Substitutions in an antibody Fv modelled against a bacterial monooxygenase

Our target is a bacterial antibiotic biosynthesis monooxygenase, with this sequence: MTFWSMLTTKVDADAAASTIDVFVKRRCIEESAETIPGFRHGQLLQSTEDPGVLCVLCSWDDKASYQQWLDSPLRAAQFPDLQGINASDLVTGMFETVHDVAKP

Our starting antibody Fv, numbered sequentially along each chain, is: VH: QVQLQQPGAELVKPGASVKMSCKASGYTFTRDRVTWVKQRPGQGLEWIGDILTDINFRNYNEKFKSKATLTVDTSSSTAYMQLRSLTSEDSAVYYCARRGRGLFSFTHPKVYWGQGTSVTVSS VL: DIVLTQSPVSLAVSLGQRATISCRASESLLSNSYNRLYWYQQKPGQAPKLLIYRASNLESGIPARFSGSGSRTDFTLTIHPVEADDVATYYCQQSVNNPKTFGGGTKLEIK

Predicted complex (target, then binder):
């Protein structure tokens, strides 16, 4: 079953563009894709209703694959470059796919 | 009733390391922020850093980045702080505080405090 | 680093009267529509206890005689009426930027 991780934060709307730029240039999602065999897909999403709301949504082969990323020294090395993200503003979620429909 | 358990006292030698715990009882924290604070005798409060227990996201005060290491064992609801290369300047009470985090909300859950661990560094 | 300056350093207040404690920040604490300023009470030999979060919100279980006000850089903790149980040191704390920082403390005594 596909496992999903969701990390959502809120920044001031006028800081959203710079936050996105830092995250993309740091290659945060790309590093997980390159290093974790069980990584499947990842997106950085911006809310259309509140541009300060940003979400990293990733899918993995299983929870253990995501745990490998959480425990990775490479992930930990990203944190100094992401200090603009306040830990108190992070909302997290973990999900399993229970029904899957793809357009043929 | 939620309680945070910390060891009461640690007596350590200069140059050594100490690893102290912050264990929740009466509630299992699976998604929380654990904050560590230093207070030297008769002094104010100083933020060491925090850790998000579900995603291992760690932030350190630059002053403590080479001194402290924050970890968590989610299966036992226990957070840890290790202090290394201890000097007399590290003699202090160290508090942990824990706050649960919402699944889909930026709410403000109640903050719980441990009683503190008194670290004494002496030869 | 955001510097928080508390005043006074200490004060003595008669039972039943008003105590007013100031916290001034070196830069605005308004972030994501919240003033990220917190007030703590610490009695001797005890852990800090959260009183007020986000400048003006009373923490669960804290008596209504505690209140917070202010915005951006200037914040006030008010205790009215002062009771004997309020003898403690009070700290403000910001959570806008890392490192999170505390004020130097204000010691409240009964005169």
């Amino acid at each position: 079953m596909t496992f999903w991780s969701m990390l959502t934060t809120k920044v001031d709307a006028d800081a959203a563009a710079s936050t996105i730029d830092v995250f993309v240039k740091r290659r945060c999602i790309e590093e997980s894709a390159e290093t974790i065999p069980g990584f499947r897909h990842g997106q950085l999403l911006q809310s259309t209703e509140d541009p300060g709301v940003l979400c990293v949504l990733c899918s993995w082969d299983d929870k253990a694959s995501y745990q490998q990323w959480l425990d990775s020294p490479l992930r930990a090395a990203q944190f100094p470059d992401l200090q603009g993200i306040n830990a108190s503003d992070l909302v997290t979620g973990m999900f399993e796919t229970v029904h899957d429909v793809a357009k043929p | 009733q939620v309680q945070l358990q910390q060891p009461g006292a640690e007596l350590v030698k200069p140059g050594a390391s100490v690893k102290m715990s912050c264990k929740a009882s009466g509630y299992t924290f699976t998604r929380d922020r654990v904050t560590w604070v230093k207070q030297r005798p008769g002094q104010g409060l100083e933020w060491i850093g925090d850790i998000l227990t579900d995603i291992n996201f760690r932030n350190y005060n630059e002053k403590f980045k080479s001194k402290a290491t924050l970890t968590v064992d989610t299966s036992s609801s226990t957070a840890y702080m290790q202090l290394r290369s201890l000097t007399s300047e590290d003699s202090a009470v160290y508090y942990c505080a824990r706050r649960g985090r919402g699944l889909f909300s930026f709410t403000h859950p109640k903050v719980y405090w441990g009683q503190g661990t008194s670290v004494t560094v002496s030869s | 680093d955001i510097v928080l300056t508390q005043s006074p350093v200490s004060l003595a207040v008669s039972l039943g009267q008003r105590a007013t404690i100031s916290c001034r920040a070196s830069e605005s604490l308004l972030s994501n529509s919240y003033n990220r300023l917190y007030w703590y009470q610490q009695k001797p030999g005890q852990a800090p206890k959260l009183l007020i979060y986000r400048a003006s919100n009373l923490e669960s279980g804290i008596p209504a005689r505690f209140s917070g006000s202010g915005s951006r850089t200037d914040f006030t903790l008010t205790i009215h009426p002062v009771e004997a149980d309020d003898v403690a040191t009070y700290y403000c704390q910001q959570s806008v930027n890392n490192p999170k920082t505390f004020g130097g403390g204000t010691k409240l005594e009964i005169k």

Every structure and binding outcome here is a computed prediction, and none comes from an assay.

We begin with a candidate that changes H:arginine 33 to glutamate and H:arginine 58 to threonine. According to the structural model, the pair increases binding. H: and L: mark the antibody's heavy and light chains, and residues without a prefix belong to the target. In CDR-H1, H:Arg33 packs against Ala87, whereas H:Glu33 hydrogen bonds to Ser88 in the same target loop. A carboxylate is a good partner for a serine hydroxyl. In CDR-H2, H:Arg58 only grazes Ala76 and Phe79, and the threonine still grazes Phe79. The new hydrogen bond is a plausible explanation, but the substitutions arrive together, so neither can take the credit. This candidate becomes the parent, the best design so far, on which we build.

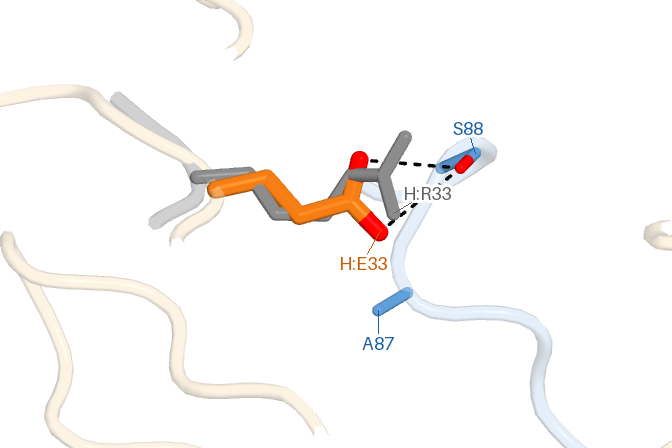
H:arginine 33 to glutamate, with the old side chain in gray, the new one in orange, and the target's Ala87 and Ser88 in blue. Each close-up shows one of several predicted models, with close polar atoms joined by dashes; the discussion ignores those that don't recur across predictions.

Next come H:phenylalanine 104 to tyrosine and L:arginine 36 to valine. Predicted binding is on par with the parent. In CDR-H3, H:Phe104 packs on Met6, and the tyrosine reaches Phe95 as well. In CDR-L1, valine cannot keep the salt bridge from L:Arg36 to Asp89. Elsewhere, L:Asn32 loses its hydrogen bonds to the backbone of Lys10 and Asp12, while H:Phe57 gains packing on Ile85 and Ala87. Gains and losses may simply cancel, and we keep the parent.

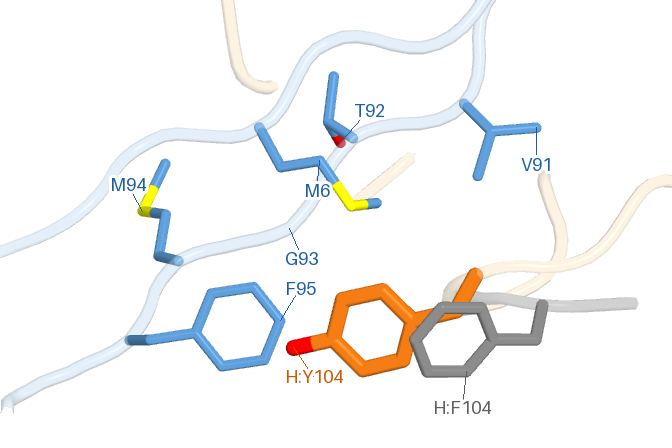
H:phenylalanine 104 to tyrosine, shown with Met6, Phe95 and neighbouring target residues.

Now take H:asparagine 56 to glutamine with H:threonine 58 to leucine. This variant is expected to bind more weakly than the parent. H:Asn56 brushes the helical residues Leu70, Asp71, Arg75 and Phe79, and the longer glutamine brushes only Gln67 and Asp71. H:Leu58 gives up the threonine's faint contact with Phe79. Meanwhile H:Phe57, between them, loses Leu82 and picks up Ala87. Neither new side chain finds a firm partner, and they may unsettle CDR-H2. The parent stays.

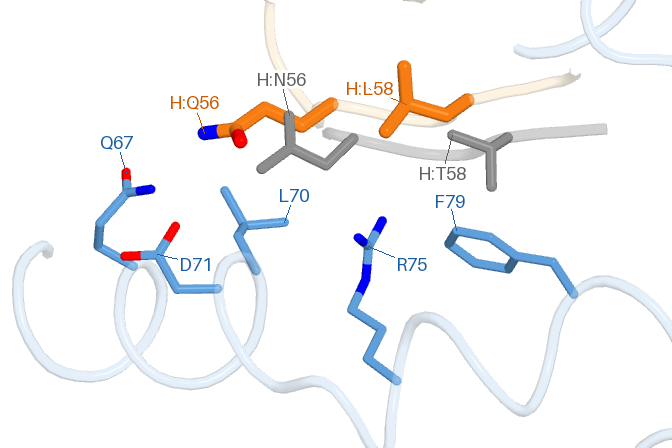
H:asparagine 56 to glutamine and H:threonine 58 to leucine, with Gln67, Leu70, Asp71, Arg75 and Phe79.

What about H:isoleucine 55 to glutamate with H:glycine 102 to leucine? The model predicts a large drop in binding and cannot place the antibody with confidence. In the parent, H:Ile55 of CDR-H2 packs against Leu7, Leu70 and Thr92, and its backbone hydrogen bonds to Arg75. A charge would be costly to bury in that largely nonpolar spot. H:Gly102 of CDR-H3 lies just within reach of Val91, where a leucine might not fit. Either could be responsible, and we carry neither forward.

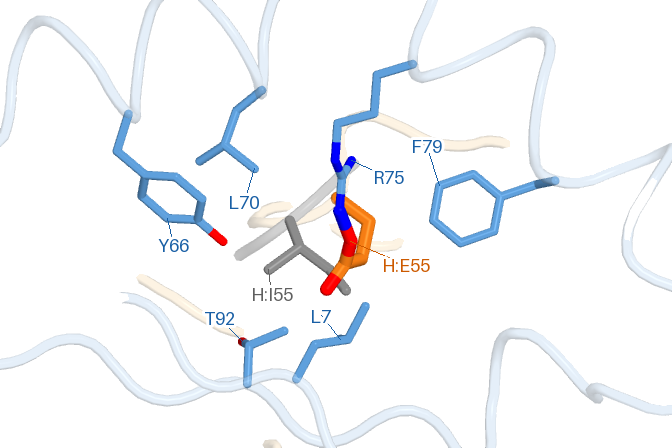
H:isoleucine 55 to glutamate, with Leu7, Tyr66, Leu70, Arg75, Phe79 and Thr92.

The next candidate changes L:asparagine 98 to leucine, in CDR-L3. It is predicted to bind more tightly than the parent. The asparagine hydrogen bonds to the backbone of Gln83, while the leucine only lightly touches Gln83, Ile85 and Asn86. Look at the heavy chain, though. H:Phe57 gains packing on Ile85 and Ala87, and H:Glu33 gains a bond to the Ser88 backbone. L:Asn32 does lose hold of Val11 and Asp12, but giving up the asparagine's bond seems to let this target loop settle against the heavy chain. This is our new parent.

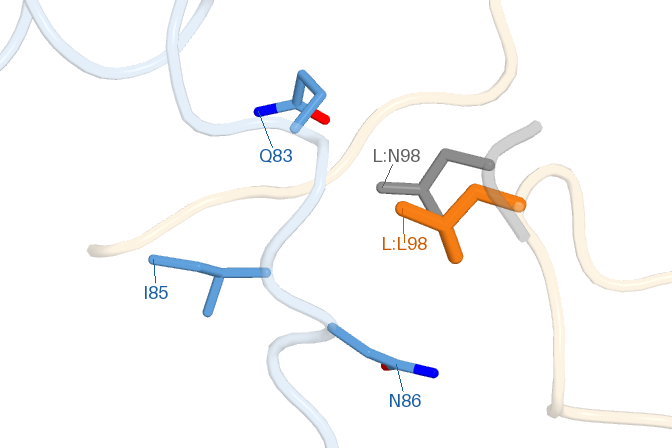
L:asparagine 98 to leucine, with Gln83, Ile85 and Asn86.

We turn to H:arginine 31 to histidine with H:phenylalanine 57 to methionine. We expect, from the model, much weaker binding than the parent. H:Arg31 in CDR-H1 hydrogen bonds to both the backbone and side chain of Thr92, which the shorter histidine hardly reaches. H:Phe57 packs against Phe79, Ile85, Ala87 and Leu90, and methionine keeps only Phe79. A broad ring can presumably cover that patch in a way a slender side chain cannot. H:Leu52 also loses its packing on Leu90. We cannot divide the blame, and the parent stays.

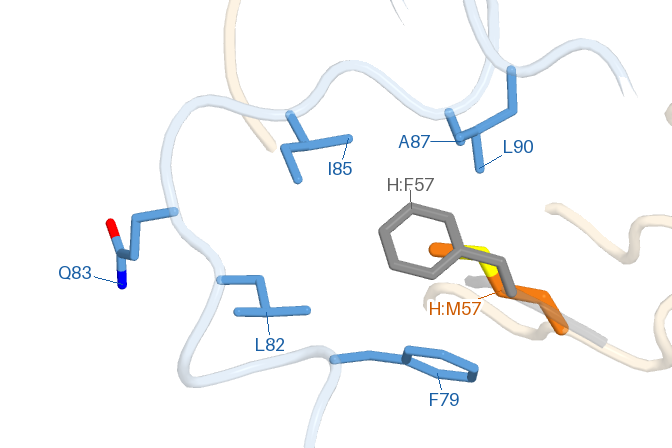
H:phenylalanine 57 to methionine, with Phe79, Leu82, Gln83, Ile85, Ala87 and Leu90.

Consider H:leucine 103 to isoleucine with L:asparagine 32 to glutamine. In the model, they leave binding about the same. In CDR-L1, the glutamine keeps the asparagine's contacts with Lys10, packs on Val11, and adds hydrogen bonds to Asp12 and Asp89. In CDR-H3, H:Leu103 packs on Phe95, but the isoleucine merely grazes Val91, although H:Phe104 now reaches Met6. Extra hydrogen bonds need not improve a design, perhaps because they replace bonds to water, or because lost packing offsets them. We keep the parent.

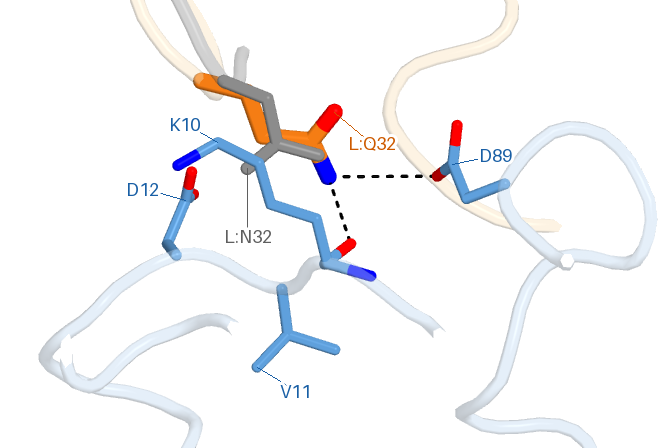
L:asparagine 32 to glutamine, with Lys10, Val11, Asp12 and Asp89.

Here we change H:leucine 52 to arginine and H:threonine 58 to asparagine. Predicted binding is far looser than the parent's. H:Leu52 in CDR-H2 packs on Ala87 and Leu90, and the arginine trades that for a hydrogen bond to the Leu90 backbone. The backbone bond from H:Thr58 to Gln83 disappears. The whole pose shifts, and although H:Asn56 finds new bonds to Leu70 and Asp71, H:Glu33 loses Ser88 entirely. A long, charged side chain probably suits this nonpolar spot poorly, though it is not tested alone. Both substitutions are dropped.

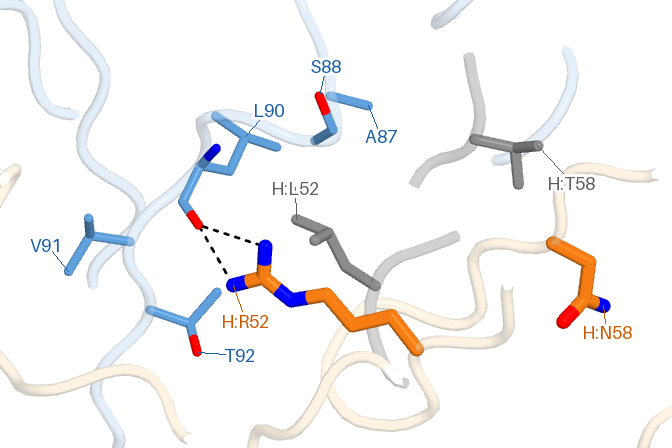
H:leucine 52 to arginine and H:threonine 58 to asparagine, with Ala87, Ser88, Leu90, Val91 and Thr92.

Now we have L:serine 33 to alanine with L:leucine 98 to asparagine. The model expects weaker binding than the parent. Neither residue at L:33, in CDR-L1, holds a steady contact, and the restored L:Asn98 only brushes Gln83. The changes we saw with leucine run backwards: H:Phe57 loses Ile85 and Ala87, H:Glu33 loses the Ser88 backbone, and L:Asn32 regains Val11 and Asp12. That supports the idea that L:98 acts through its neighbours. The parent stays.

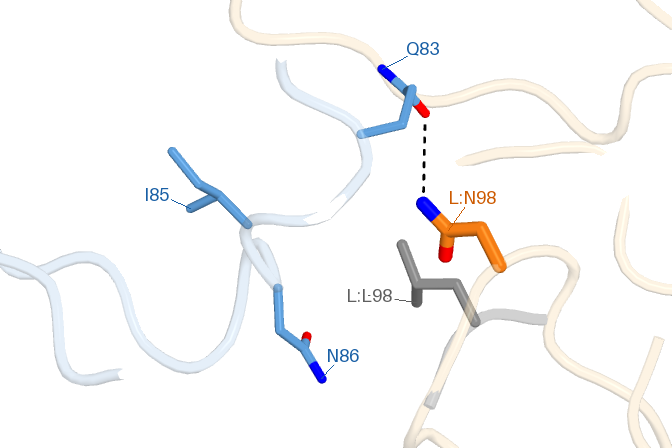
L:leucine 98 to asparagine, with Gln83, Ile85 and Asn86.

In CDR-H3, we change H:arginine 99 to lysine and H:arginine 101 to glycine. According to the model, binding decreases. The lysine keeps both the positive charge and the light touch on Ser88. H:Arg101, however, hydrogen bonds to Thr92 and the Leu90 backbone, and glycine has no side chain to do so. Losing that grip on the target's strand is the likelier cause, and we keep the parent.

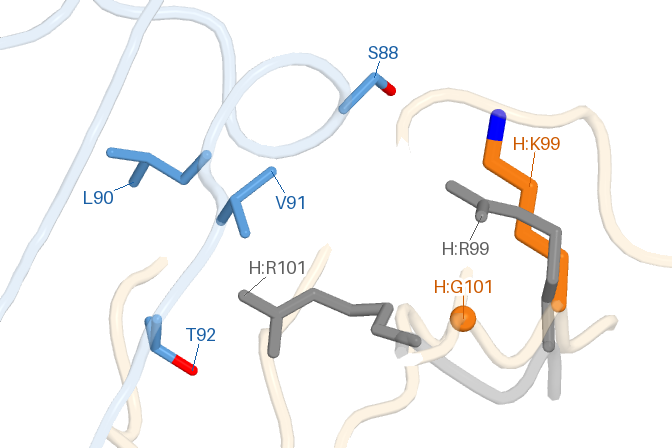
H:arginine 101 to glycine and H:arginine 99 to lysine, with Ser88, Leu90, Val91 and Thr92.

Then comes H:arginine 99 to aspartate on its own. It is predicted to bind less tightly than the parent. The arginine only skims Ser88, and the aspartate has no steady contact. Yet the surroundings rearrange. H:Arg101 picks up Ala87 and Ser88, while H:Leu52 loses Ala87, H:Phe57 loses Ile85, and H:Thr58 loses Gln83. Perhaps reversing the charge disturbs how the antibody's loops sit together. The arginine stays.

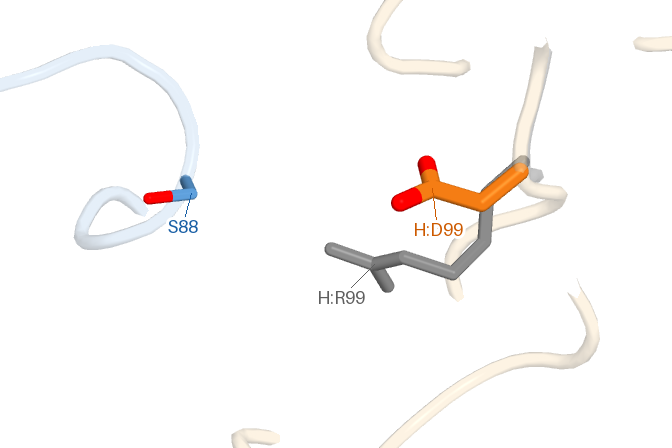
H:arginine 99 to aspartate, with Ser88.

Next is H:arginine 101 to tryptophan. This variant should, by prediction, bind more weakly than the parent. The ring sits loosely by Leu90 and Val91, and the hydrogen bonds to Leu90 and Thr92 are gone. New packing of H:Phe104 on Met6 does not compensate. Taken with the glycine candidate, this suggests the position needs arginine's reach and hydrogen-bond donors more than bulk. We keep the parent.

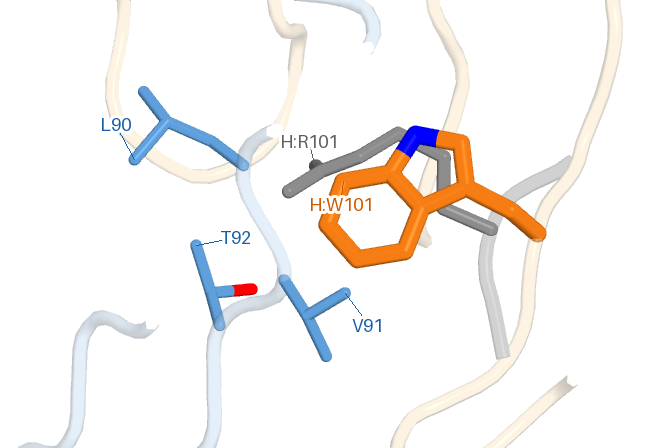
H:arginine 101 to tryptophan, with Leu90, Val91 and Thr92.

We move to H:phenylalanine 104 to leucine with L:arginine 36 to lysine. The structural model has this pair increasing binding. In the current parent, H:Phe104 has no steady contact, whereas leucine packs on Met6 and Phe95. The lysine preserves the salt bridge to Asp89. H:Phe106 also gains packing on Asp89 and Val91, and L:Leu98 on Asn86. Recall that tyrosine reached Met6 and Phe95 too, but in a candidate that lost the salt bridge. Having both the packing and the bridge may be what counts. This becomes the parent.

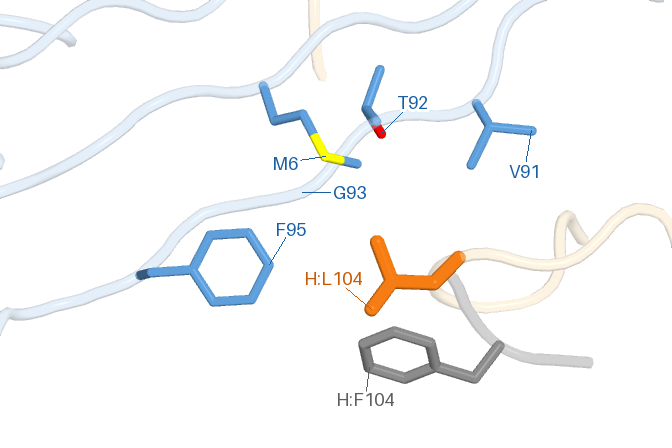
H:phenylalanine 104 to leucine, with Met6, Phe95 and neighbouring target residues.

Now take H:proline 109 to glycine, in CDR-H3. Predicted binding is tighter than the parent's. Neither residue has a steady contact with the target, so contacts do not explain this. Glycine might allow the loop a shape that proline forbids, but that is conjecture. We carry it forward.

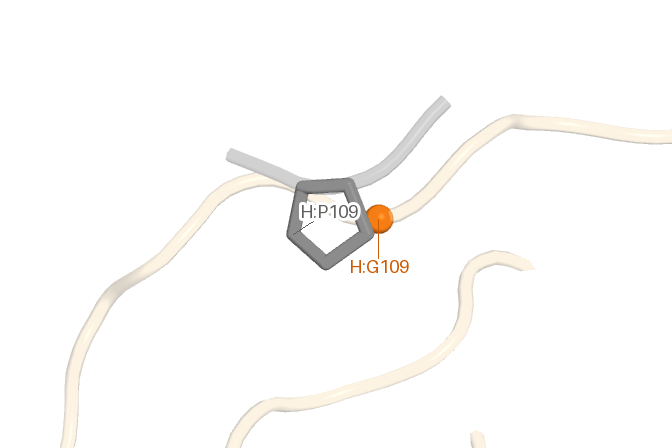
H:proline 109 to glycine, with no target residue close enough to be drawn.

The next candidate pairs H:asparagine 56 to tyrosine with L:asparagine 97 to arginine. It is expected to show stronger binding than the parent. Where H:Asn56 only brushes the helical surface, the tyrosine packs on Leu70, offering a broad nonpolar face that the earlier glutamine lacked. In CDR-L3, L:Asn97 has no steady contact, and the arginine just reaches Asp12. Opposite charges may help there, although no salt bridge appears. Either substitution could contribute, and both enter the new parent.

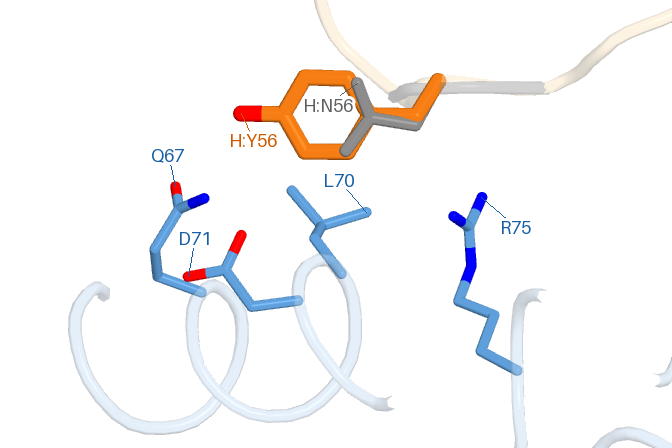
H:asparagine 56 to tyrosine, with Gln67, Leu70, Asp71 and Arg75.

We also look at L:leucine 98 to lysine. According to the model, it decreases binding. In place of leucine's light contacts with Gln83, Ile85 and Asn86, the lysine packs on Gln83 and hydrogen bonds to its backbone and side chain. L:Lys100 even gains a bond to Asn86. These contacts do not explain the decline, though burying a charge could cost more than the bonds repay. Both polar residues seen here fare worse than leucine, and the parent stays.

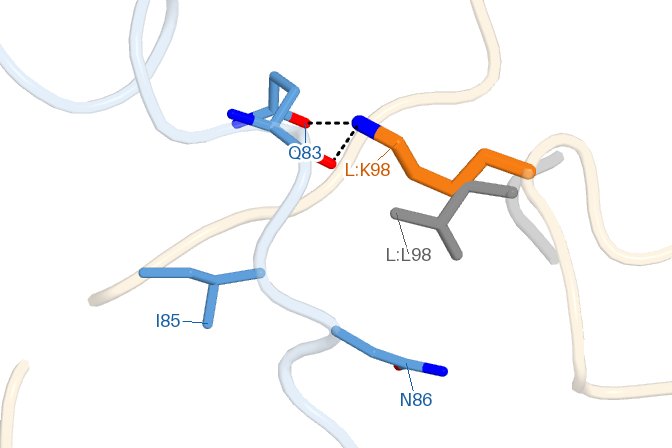
L:leucine 98 to lysine, with Gln83, Ile85 and Asn86.

So our best design carries H:Glu33, H:Tyr56, H:Thr58, H:Leu104, H:Gly109, L:Lys36, L:Arg97 and L:Leu98. It is predicted to bind far better than the starting antibody, with a confidently modelled interface, and its sequence is: VH: QVQLQQPGAELVKPGASVKMSCKASGYTFTRDEVTWVKQRPGQGLEWIGDILTDIYFTNYNEKFKSKATLTVDTSSSTAYMQLRSLTSEDSAVYYCARRGRGLLSFTHGKVYWGQGTSVTVSS VL: DIVLTQSPVSLAVSLGQRATISCRASESLLSNSYNKLYWYQQKPGQAPKLLIYRASNLESGIPARFSGSGSRTDFTLTIHPVEADDVATYYCQQSVRLPKTFGGGTKLEIK

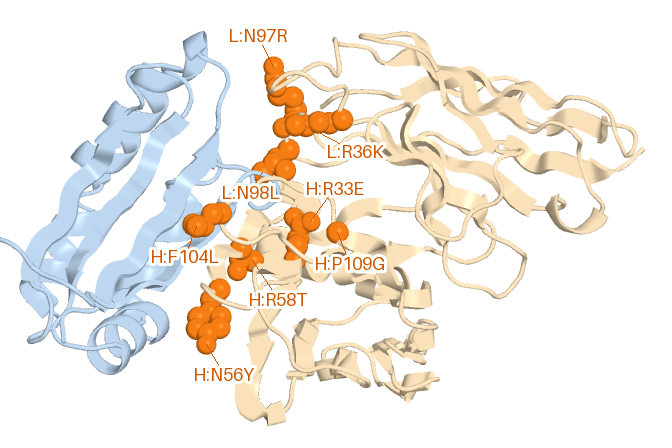
The whole final complex, with the target in pale blue, the antibody in pale orange, and side chains that differ from the start as orange spheres.

What does this target want from a binder? Bearing in mind that many substitutions came in pairs, the predictions favor a nonpolar core in CDR-H2. That means aliphatic side chains at H:52, against Ala87 and Leu90, and at H:55, against Leu7, Leu70 and Thr92. It means aromatic rings at H:56, on Leu70, and at H:57, across Phe79, Leu82, Ile85, Ala87 and Leu90. CDR-H3 extends the packing, with H:Leu104 on Met6 and Phe95, and H:Phe106 on Lys10, Asp89 and Val91.

Around that core, the predictions favor well-placed polar partners: H:Arg31 and H:Asp54 for Thr92, H:Arg101 for the Leu90 backbone, H:Glu33 for Ser88, and a positive charge at L:36 for Asp89. They also prefer leucine at L:98 and glycine at H:109, apparently for indirect reasons. They argue against charges at H:52 or H:55, losing the ring at H:57, an acid at H:99, and removing the arginine at H:101. And they caution against adding hydrogen bonds for their own sake, especially where those bonds displace nonpolar packing.